The starting design is a 94-residue minibinder that lays several strands and nearby loops against its target, a lipoyl-binding domain-containing protein from a Candidatus Bathyarchaeota archaeon.

Target sequence: MVWLASGEFIKYLYMPKVEIKSLKPKSKMTVLAWLKDEGEIFVRLEPILYVKTDVGVVEVKAPQTGVLQKKLVDEGAAITVGQPLAIFTEPGERVRFYGG

Starting design: DSNYNGIPIIVTSPVEDEELFKKTLEKVLRLLKENGLDKIKQIIVRIKKKEEGSSASYKMKIIFVVELKDGKWVKVNVYVDEDGNMPLELKVIQ

Here is the predicted structure of the unmutated complex.
């Protein structure tokens, strides 16, 4: 496993709530497709991946501009609300690996 | 949104080159047919151009997310390079 230098540079993309009326913690959600590759820049509100849900296909959008550093889930994976899906950093931040 | 030969096509990004898009869609449909994945309910499409300053090897990447009538999902990536090559990558998601 390769680590970044500090948690302050690492930001997480989380699976958002899908329904406004209620939370259903047992709702089945599956990653359909990543729309960004690791190392790619994205801007706030840009779709990052598609997720299949009980209410259809949902776009998970970027909360801010950043660079995709690591996908934490594969396409086809079951996921839940609030689950970390990816690691990203702000543009221009340097990522340092501490060798294992 | 559009329709191609009775298949709903939902494009979530601008289509700047309709002839190129049609060529890629036809290649994708042919690949799906060759793999027995041709009973299609809908296709969702995202077109990504190479970002300014990017070191990506493609000029354009087109992501086809395909729902089959039996409930399976497949993803086809088309990588269009500067030389006009269009390699495809197929993945069954389920």
């Amino acid at each position: 496993m390769v680590w970044l230098a500090s948690g302050e540079f690492i930001k997480y993309l989380y699976m958002p709530k899908v329904e406004i009326k209620s939370l259903k913690p047992k709702s089945k959600m599956t990653v359909l497709a990543w729309l960004k590759d690791e190392g790619e820049i994205f801007v706030r509100l840009e779709p990052i991946l598609y997720v299949k849900t009980d209410v259809g296909v949902v776009e998970v959008k970027a909360p801010q501009t950043g660079v995709l550093q690591k996908k934490l889930v594969d396409e086809g994976a079951a996921i839940t609300v609030g689950q970390p899906l990816a690691i990203f950093t702000e543009p221009g931040e340097r990522v340092r690996f501490y060798g294992g | 949104d559009s329709n191609y030969n009775g298949i709903p096509i939902i494009v979530t990004s601008p289509v700047e080159d309709e002839e190129l898009f049609k060529k890629t869609l036809e290649k994708v449909l042919r690949l799906l047919k060759e793999n027995g994945l041709d009973k299609i309910k809908q296709i969702i499409v995202r077109i990504k151009k190479k970002e300014e300053g990017s070191s990506a090897s493609y000029k354009m990447k087109i992501i086809f997310v395909v729902e089959l009538k039996d409930g399976k999902w497949v993803k086809v990536n088309v990588y269009v390079d500067e030389d006009g090559n269009m390699p495809l990558e197929l993945k069954v998601i389920q």

Much of the interface is nonpolar. The binder's Arg46 and Ile63 rest against target Leu35, its Ile44 and Val65 against target Tyr50, and its Trp73 and Ile93 against target Leu32. Salt bridges join binder Lys48 to target Glu40, binder Lys61 to target Asp37, and binder Lys75 and Lys91 to target Glu75.

All structures and verdicts on binding here come from computed interfaces, and none has been checked by experiment. Each mutant carries one edit to the parent sequence, meaning the best binder design up to that point.

## Mutant 1: Arg46Met

What happens when Arg46Met puts an uncharged, flexible side chain on the binder's third strand?

Prediction: Modelled affinity decreases sharply, and the edit is dropped. Arg46 lies against target Leu35 and Pro47, whereas the mutant cannot be placed on the target with any certainty. Methionine would seem to suit such nonpolar neighbours, so the contacts do not explain the loss.

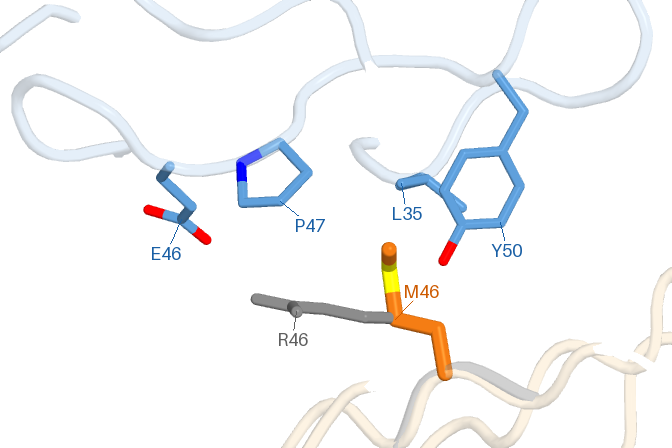
Arg46Met, overlaid on the parent's pose, with the old side chain in gray, the new one in orange and target Leu35, Glu46, Pro47 and Tyr50 in blue. Dashes in these pictures mark polar contacts in a single prediction; the text follows the consensus of the predictions, so the two can differ.

## Mutant 2: Thr12Ser

Thr12Ser removes a methyl group from a binder loop. Does it matter?

Prediction: Computed affinity is about the same, so the parent sequence keeps threonine. Both residues have a hydroxyl group, and both form a hydrogen bond to target Tyr50. The methyl group appears to contribute little.

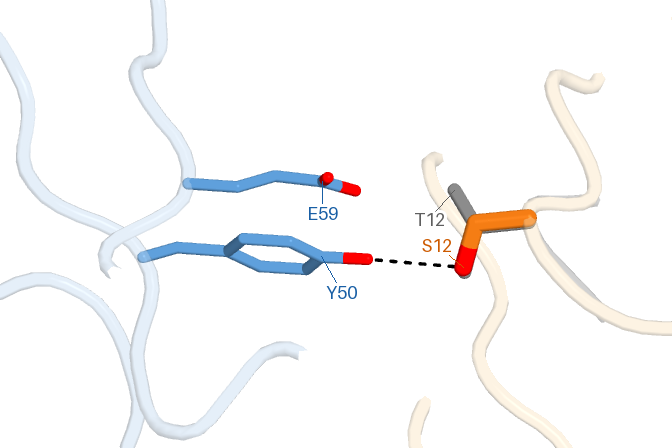
Thr12Ser beside target Tyr50 and Glu59.

## Mutant 3: Ile93Arg

How does the binder respond to Ile93Arg, on its sixth strand?

Prediction: There is a large decrease in predicted affinity, and Ile93 stays. The isoleucine makes hydrophobic contact with target Leu32, but with arginine no reliable binding arrangement emerges. A long, charged side chain is probably a poor substitute for a compact, branched one against this leucine.

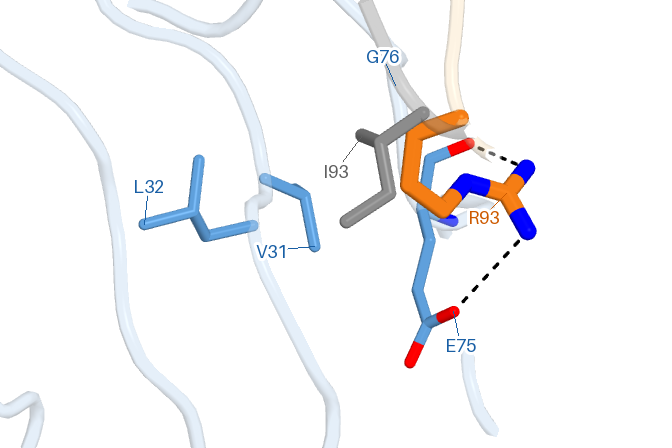
Ile93Arg with target Val31, Leu32, Glu75 and Gly76.

## Mutant 4: Gln94Ile

Gln94Ile makes the binder's last residue, also on the sixth strand, nonpolar. What follows?

Prediction: Expected affinity increases, and this mutant becomes the parent sequence. Glutamine only grazes target Lys52, while isoleucine settles against target Thr30 and Leu32. The likely benefit is a wider hydrophobic contact around that leucine, which binder Trp73 and Ile93 already touch.

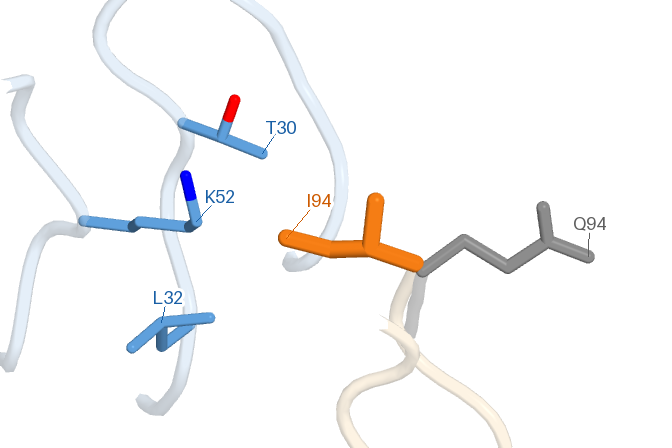
Gln94Ile near target Thr30, Leu32 and Lys52.

## Mutant 5: Ile63Val

What is the effect of Ile63Val, which shortens a side chain on the binder's fourth strand by one carbon?

Prediction: Modelled affinity falls steeply, and the edit is not kept. Ile63 presses against target Leu35, and the valine version yields no trustworthy model of the complex. Since both residues are branched and nonpolar, the result suggests that this contact depends on isoleucine's full reach.

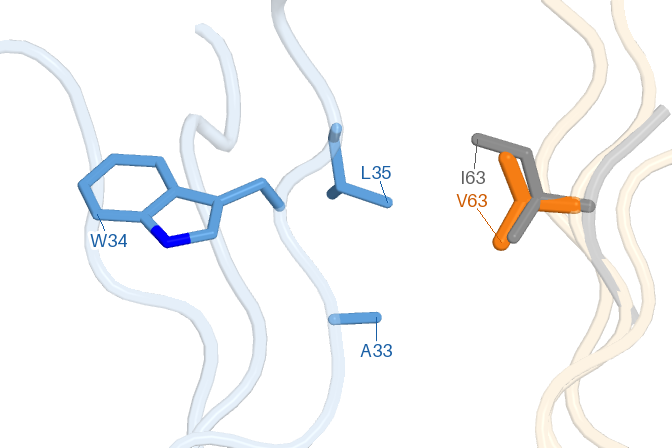
Ile63Val facing target Ala33, Trp34 and Leu35.

## Mutant 6: Ile94Phe

Ile94Phe places an aromatic ring at the end of the binder. How does it compare with isoleucine?

Prediction: The two are roughly level in computed affinity, and Ile94 remains. Phenylalanine keeps the contacts with target Thr30 and Leu32 and also reaches target Lys52. Elsewhere, binder Lys48 loses a salt bridge to target Asp37. Either hydrophobic residue seems able to cover this patch, with no net reward for extra bulk.

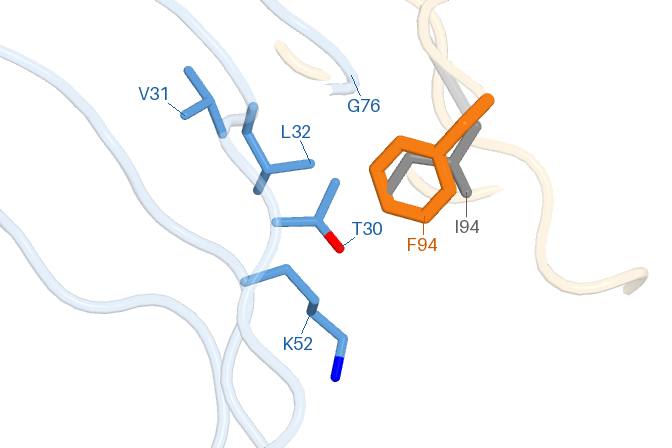
Ile94Phe among target Thr30, Val31, Leu32, Lys52 and Gly76.

## Mutant 7: Thr12Arg

What does Thr12Arg do by bringing a long, positive side chain into the binder loop?

Prediction: It decreases predicted affinity and is set aside. Threonine's hydrogen bond to target Tyr50 gives way to a salt bridge with target Glu59. A new charge pair need not be a gain: it may fail to repay the cost of stripping water from the charges and holding a flexible side chain still.

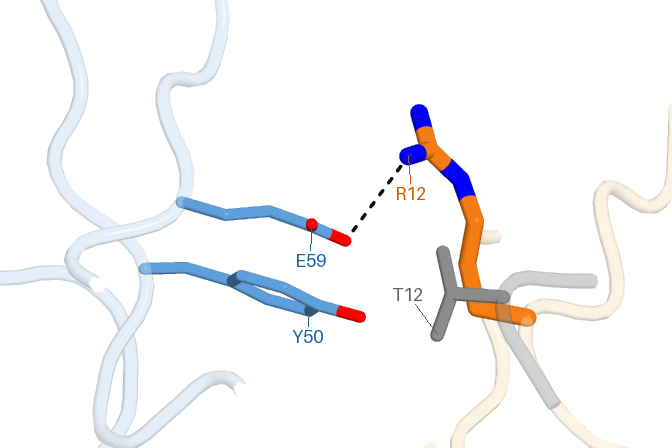
Thr12Arg alongside target Tyr50 and Glu59.

## Mutant 8: Ile93Met

Ile93Met swaps one nonpolar residue for another on the sixth strand. How does the design fare?

Prediction: Expected affinity decreases greatly, leaving the parent sequence as it is. In the parent, Ile93 touches target Leu32 and Glu75, while the mutant's position on the target is uncertain. With arginine and methionine both doing so poorly, the site appears to need isoleucine's branched shape as well as its hydrophobicity.

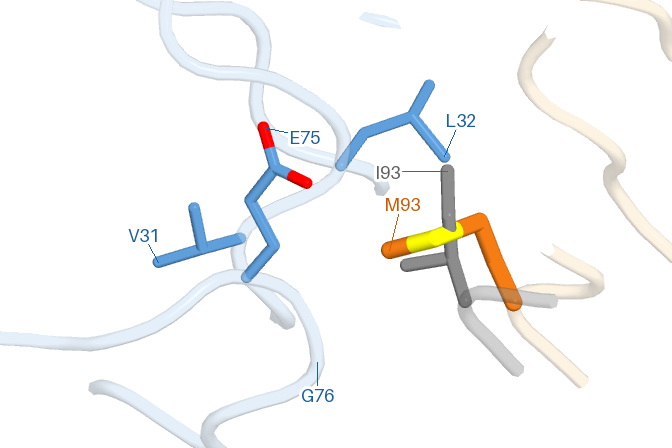
Ile93Met next to target Val31, Leu32, Glu75 and Gly76.

## Mutant 9: Glu51Lys

What comes of reversing a charge in a binder loop with Glu51Lys?

Prediction: Modelled affinity hardly moves, and the edit is not adopted. Glu51 forms a salt bridge with target Lys36 but lies against the like-charged target Glu40. Lysine keeps the hydrogen bond to the backbone of target Ile41 and adds packing there, yet it sits near the positive target Lys36. One repulsion seems to have been traded for another.

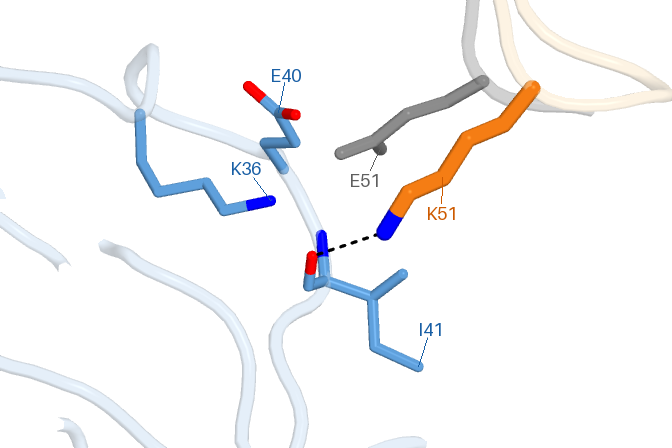
Glu51Lys with target Lys36, Glu40 and Ile41.

## Mutant 10: Lys61Ala

Lys61Ala trims a side chain on the fourth strand to a methyl group. What is the result?

Prediction: A large decrease in computed affinity keeps Lys61 in place. The lysine pairs with target Asp37, whereas alanine makes no lasting contact. Binder Lys48 also stops packing against target Leu35. Contacts appear between binder Glu51, Tyr58 and Lys75 and target Ile41, Glu40 and Ala33, respectively, but they do not make up the difference, which points to an important role for the lost salt bridge.

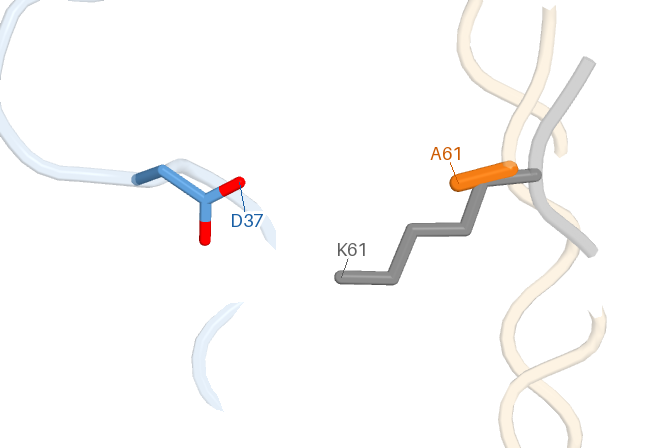
Lys61Ala opposite target Asp37.

## Mutant 11: Tyr4Asp

Does anything change when Tyr4Asp replaces a ring with a small acid on the binder's first strand?

Prediction: Expected affinity decreases, so Tyr4 is retained. Neither residue touches the target consistently, and the contacts offer no explanation. Aspartate is generally less suited to strands than tyrosine, so an effect on the binder's own fold is one possibility.

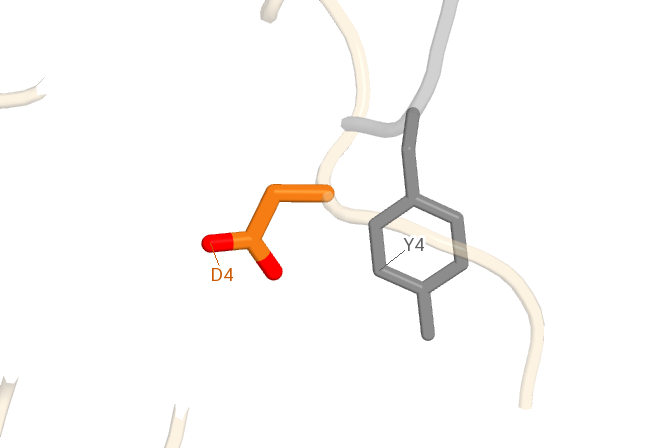
Tyr4Asp, with no target residue close enough to be drawn.

## Mutant 12: Thr12Lys

How does lysine fare in the binder loop, in the edit Thr12Lys?

Prediction: This edit lowers modelled affinity and is discarded. The hydrogen bond to target Tyr50 disappears, and lysine merely brushes that residue and target Glu59. Binder Lys75 gains contacts with target Ala33 and Trp34, and binder Ile94 with target Lys52, without rescuing the design. Taken with the arginine result, this suggests that long, positive side chains suit position 12 poorly.

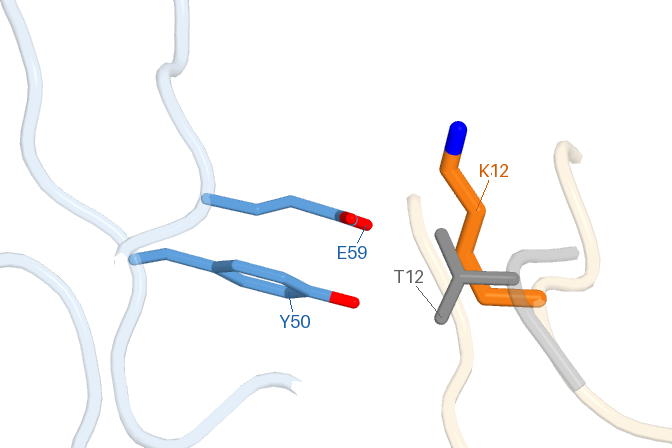
Thr12Lys near target Tyr50 and Glu59.

## Mutant 13: Glu51Gln

Glu51Gln turns a loop acid into an amide of similar size. What happens?

Prediction: Computed affinity increases, and Gln51 joins Ile94 in the parent sequence. Glutamine gives up the salt bridge to target Lys36, but it rests against target Glu40 and Ile41 and retains the hydrogen bond to the latter's backbone. Elsewhere, binder Lys48 loses its packing against target Leu35. A neutral residue plausibly fits between the opposite target charges because neither repels it.

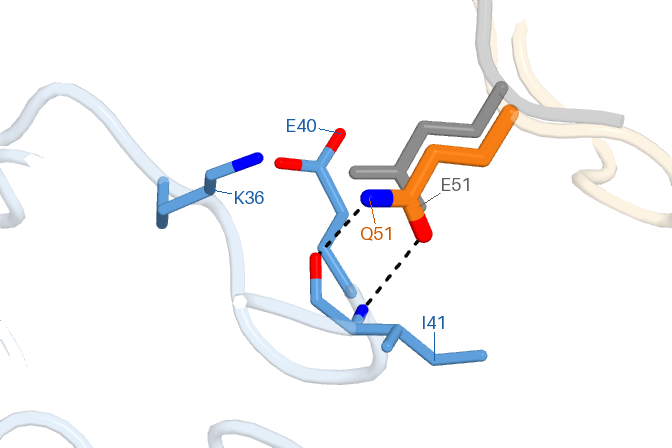
Glu51Gln beside target Lys36, Glu40 and Ile41.

## Mutant 14: Ile63Ala

What follows from Ile63Ala, which leaves a methyl group at this fourth-strand position?

Prediction: The mutant is far below its parent in predicted affinity, and Ile63 stays. No dependable complex is obtained, and alanine is presumably too short to replace isoleucine against target Leu35. This agrees with the valine result, as both smaller side chains are costly.

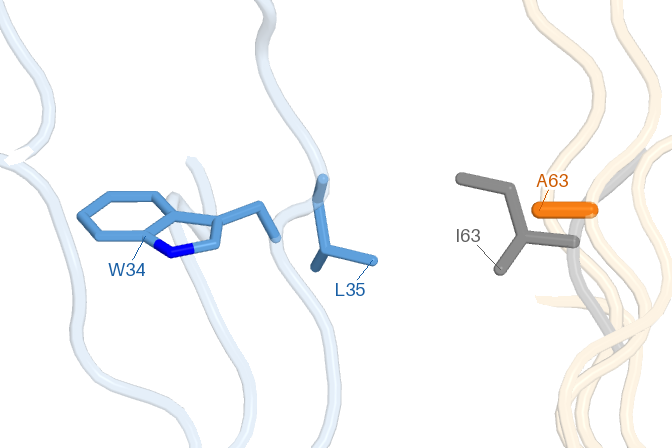
Ile63Ala facing target Trp34 and Leu35.

## Mutant 15: Lys48Tyr

Lys48Tyr exchanges a positive charge for an aromatic ring on the third strand. What is the effect?

Prediction: Modelled affinity decreases, and the parent sequence keeps Lys48. The lysine forms salt bridges with target Asp37 and Glu40 and a hydrogen bond to the backbone of target Leu35. Tyrosine instead lies against target Leu35, Lys36 and Glu46 and bonds to the backbone of target Pro47.

Other binder residues adjust: Lys61 takes over the links to target Glu40 and the Leu35 backbone, Lys75 bonds to the backbone of target Trp34, and Arg46 loses touch with target Leu35. Despite the new contacts, the acidic patch seems better served by a positive charge at position 48.

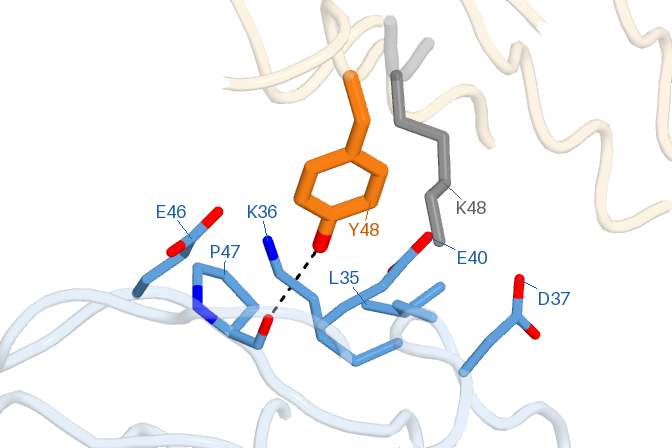
Lys48Tyr among target Leu35, Lys36, Asp37, Glu40, Glu46 and Pro47.

## Mutant 16: Arg46Trp

How does the third strand take the bulky ring system of Arg46Trp?

Prediction: Expected affinity holds steady, and the edit is not carried forward. Tryptophan covers target Leu35 and Pro47, as arginine does. The positive charge therefore appears dispensable at this position.

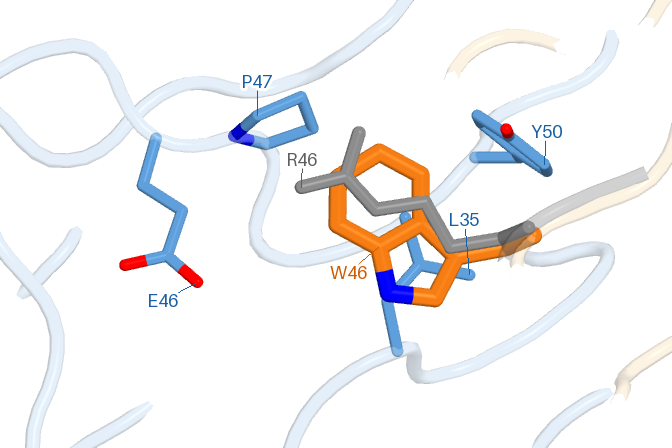
Arg46Trp with target Leu35, Glu46, Pro47 and Tyr50.

## Mutant 17: Arg46Val

What about Arg46Val, with a small, branched side chain in the same place?

Prediction: There is little change in computed affinity, and the parent sequence stands. Valine touches target Tyr50 in place of Leu35 and Pro47, while binder Lys48 regains its packing against target Leu35. Binder Thr12 loses its hydrogen bond to target Tyr50, and binder Ile44 its contact with target Val57. The gains and losses may roughly cancel.

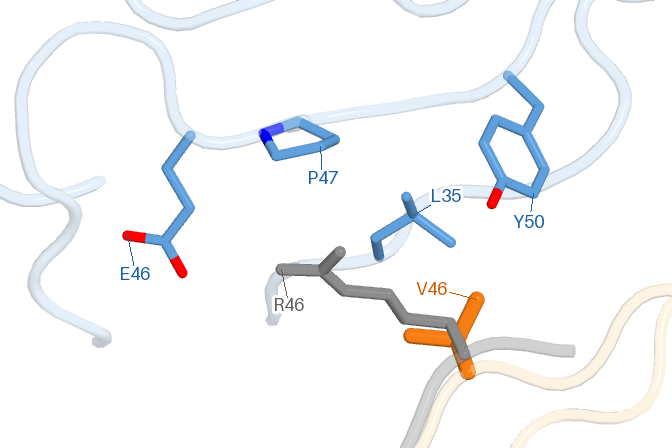
Arg46Val near target Leu35, Glu46, Pro47 and Tyr50.

## Mutant 18: Arg46Tyr

Arg46Tyr gives this strand position a ring with a hydroxyl group. How does it compare with arginine?

Prediction: Tyrosine increases predicted affinity and enters the parent sequence alongside Gln51 and Ile94. It meets the same target residues as arginine, Leu35 and Pro47. Its ring may fit that surface more closely than flexible methionine, small valine or bulky tryptophan, although the contacts alone do not show why it outperforms tryptophan.

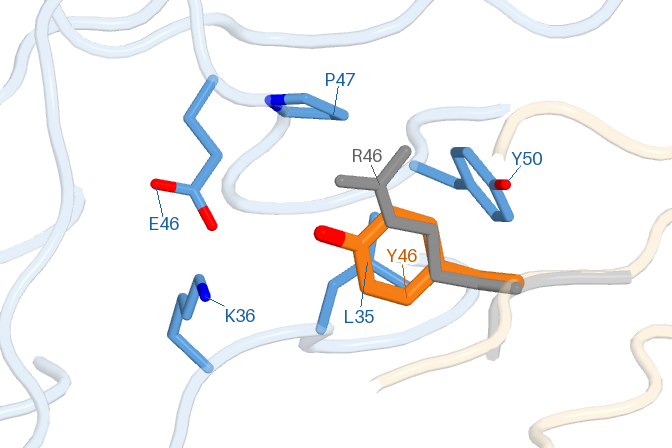
Arg46Tyr beside target Leu35, Lys36, Glu46, Pro47 and Tyr50.

## Mutant 19: Thr12Gln

What does Thr12Gln do by placing a longer, neutral side chain in the binder loop?

Prediction: Modelled affinity is essentially unchanged, and Thr12 is kept. Glutamine loses the hydrogen bond to target Tyr50 and makes only glancing contact with it and target Glu59. That bond thus seems inessential, and the decreases with arginine and lysine more likely reflect their charge or still greater length.

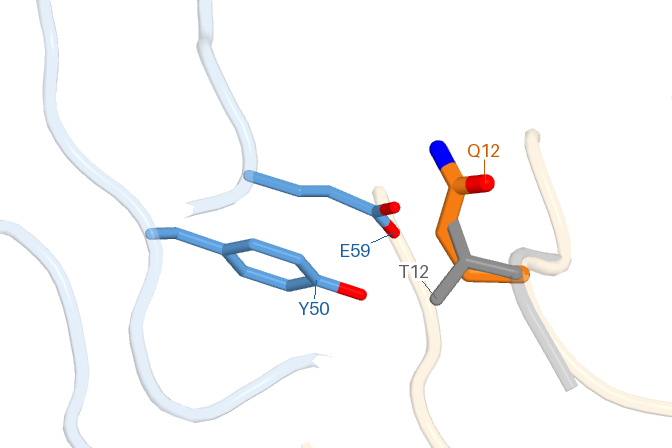
Thr12Gln alongside target Tyr50 and Glu59.

## What the target wants from a binder

The best design overall is mutant 18, which combines Gln94Ile, Glu51Gln and Arg46Tyr. Its predicted affinity is far higher than that of the starting design, and its interface is modelled with confidence.

Final design: DSNYNGIPIIVTSPVEDEELFKKTLEKVLRLLKENGLDKIKQIIVYIKKKQEGSSASYKMKIIFVVELKDGKWVKVNVYVDEDGNMPLELKVII

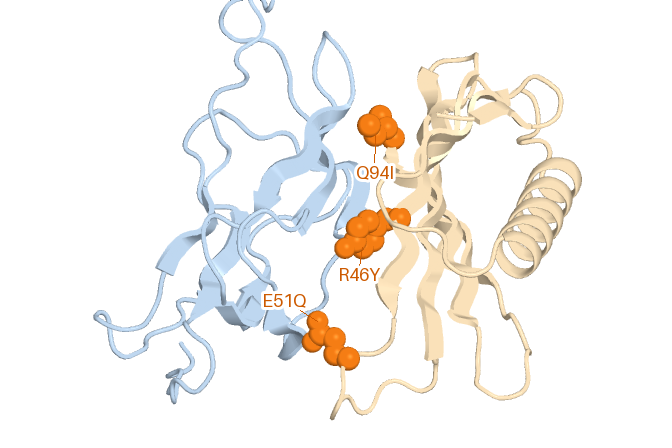
The whole final complex, with the target in pale blue, the binder in pale orange and the changed side chains Tyr46, Gln51 and Ile94 as orange spheres.

The predictions favor closely fitted hydrophobic side chains around target Leu35 and Leu32. Against Leu35, the binder does best with isoleucine at 63 and tyrosine at 46, where arginine, tryptophan and valine are tolerated. Against Leu32, it does best with isoleucine at 93 and either isoleucine or phenylalanine at 94. Binder Ile44, Val65 and Trp73 extend the nonpolar face across target Leu32, Tyr50 and Val57, though no edit tests them.

Among the polar contacts, the predictions favor lysines at binder positions 48 and 61, facing the acidic patch of target Asp37 and Glu40. Binder Lys75 and Lys91, also untested, pair with target Glu75. Neutral glutamine is preferred at 51, where the target presents both charges, and threonine, serine or glutamine serves at 12.

The changes to avoid, on this computed evidence, are shortening Ile63, putting arginine or methionine at 93, removing the lysine at 48 or 61, adding a positive charge at 12, and placing methionine at 46 or aspartate at 4.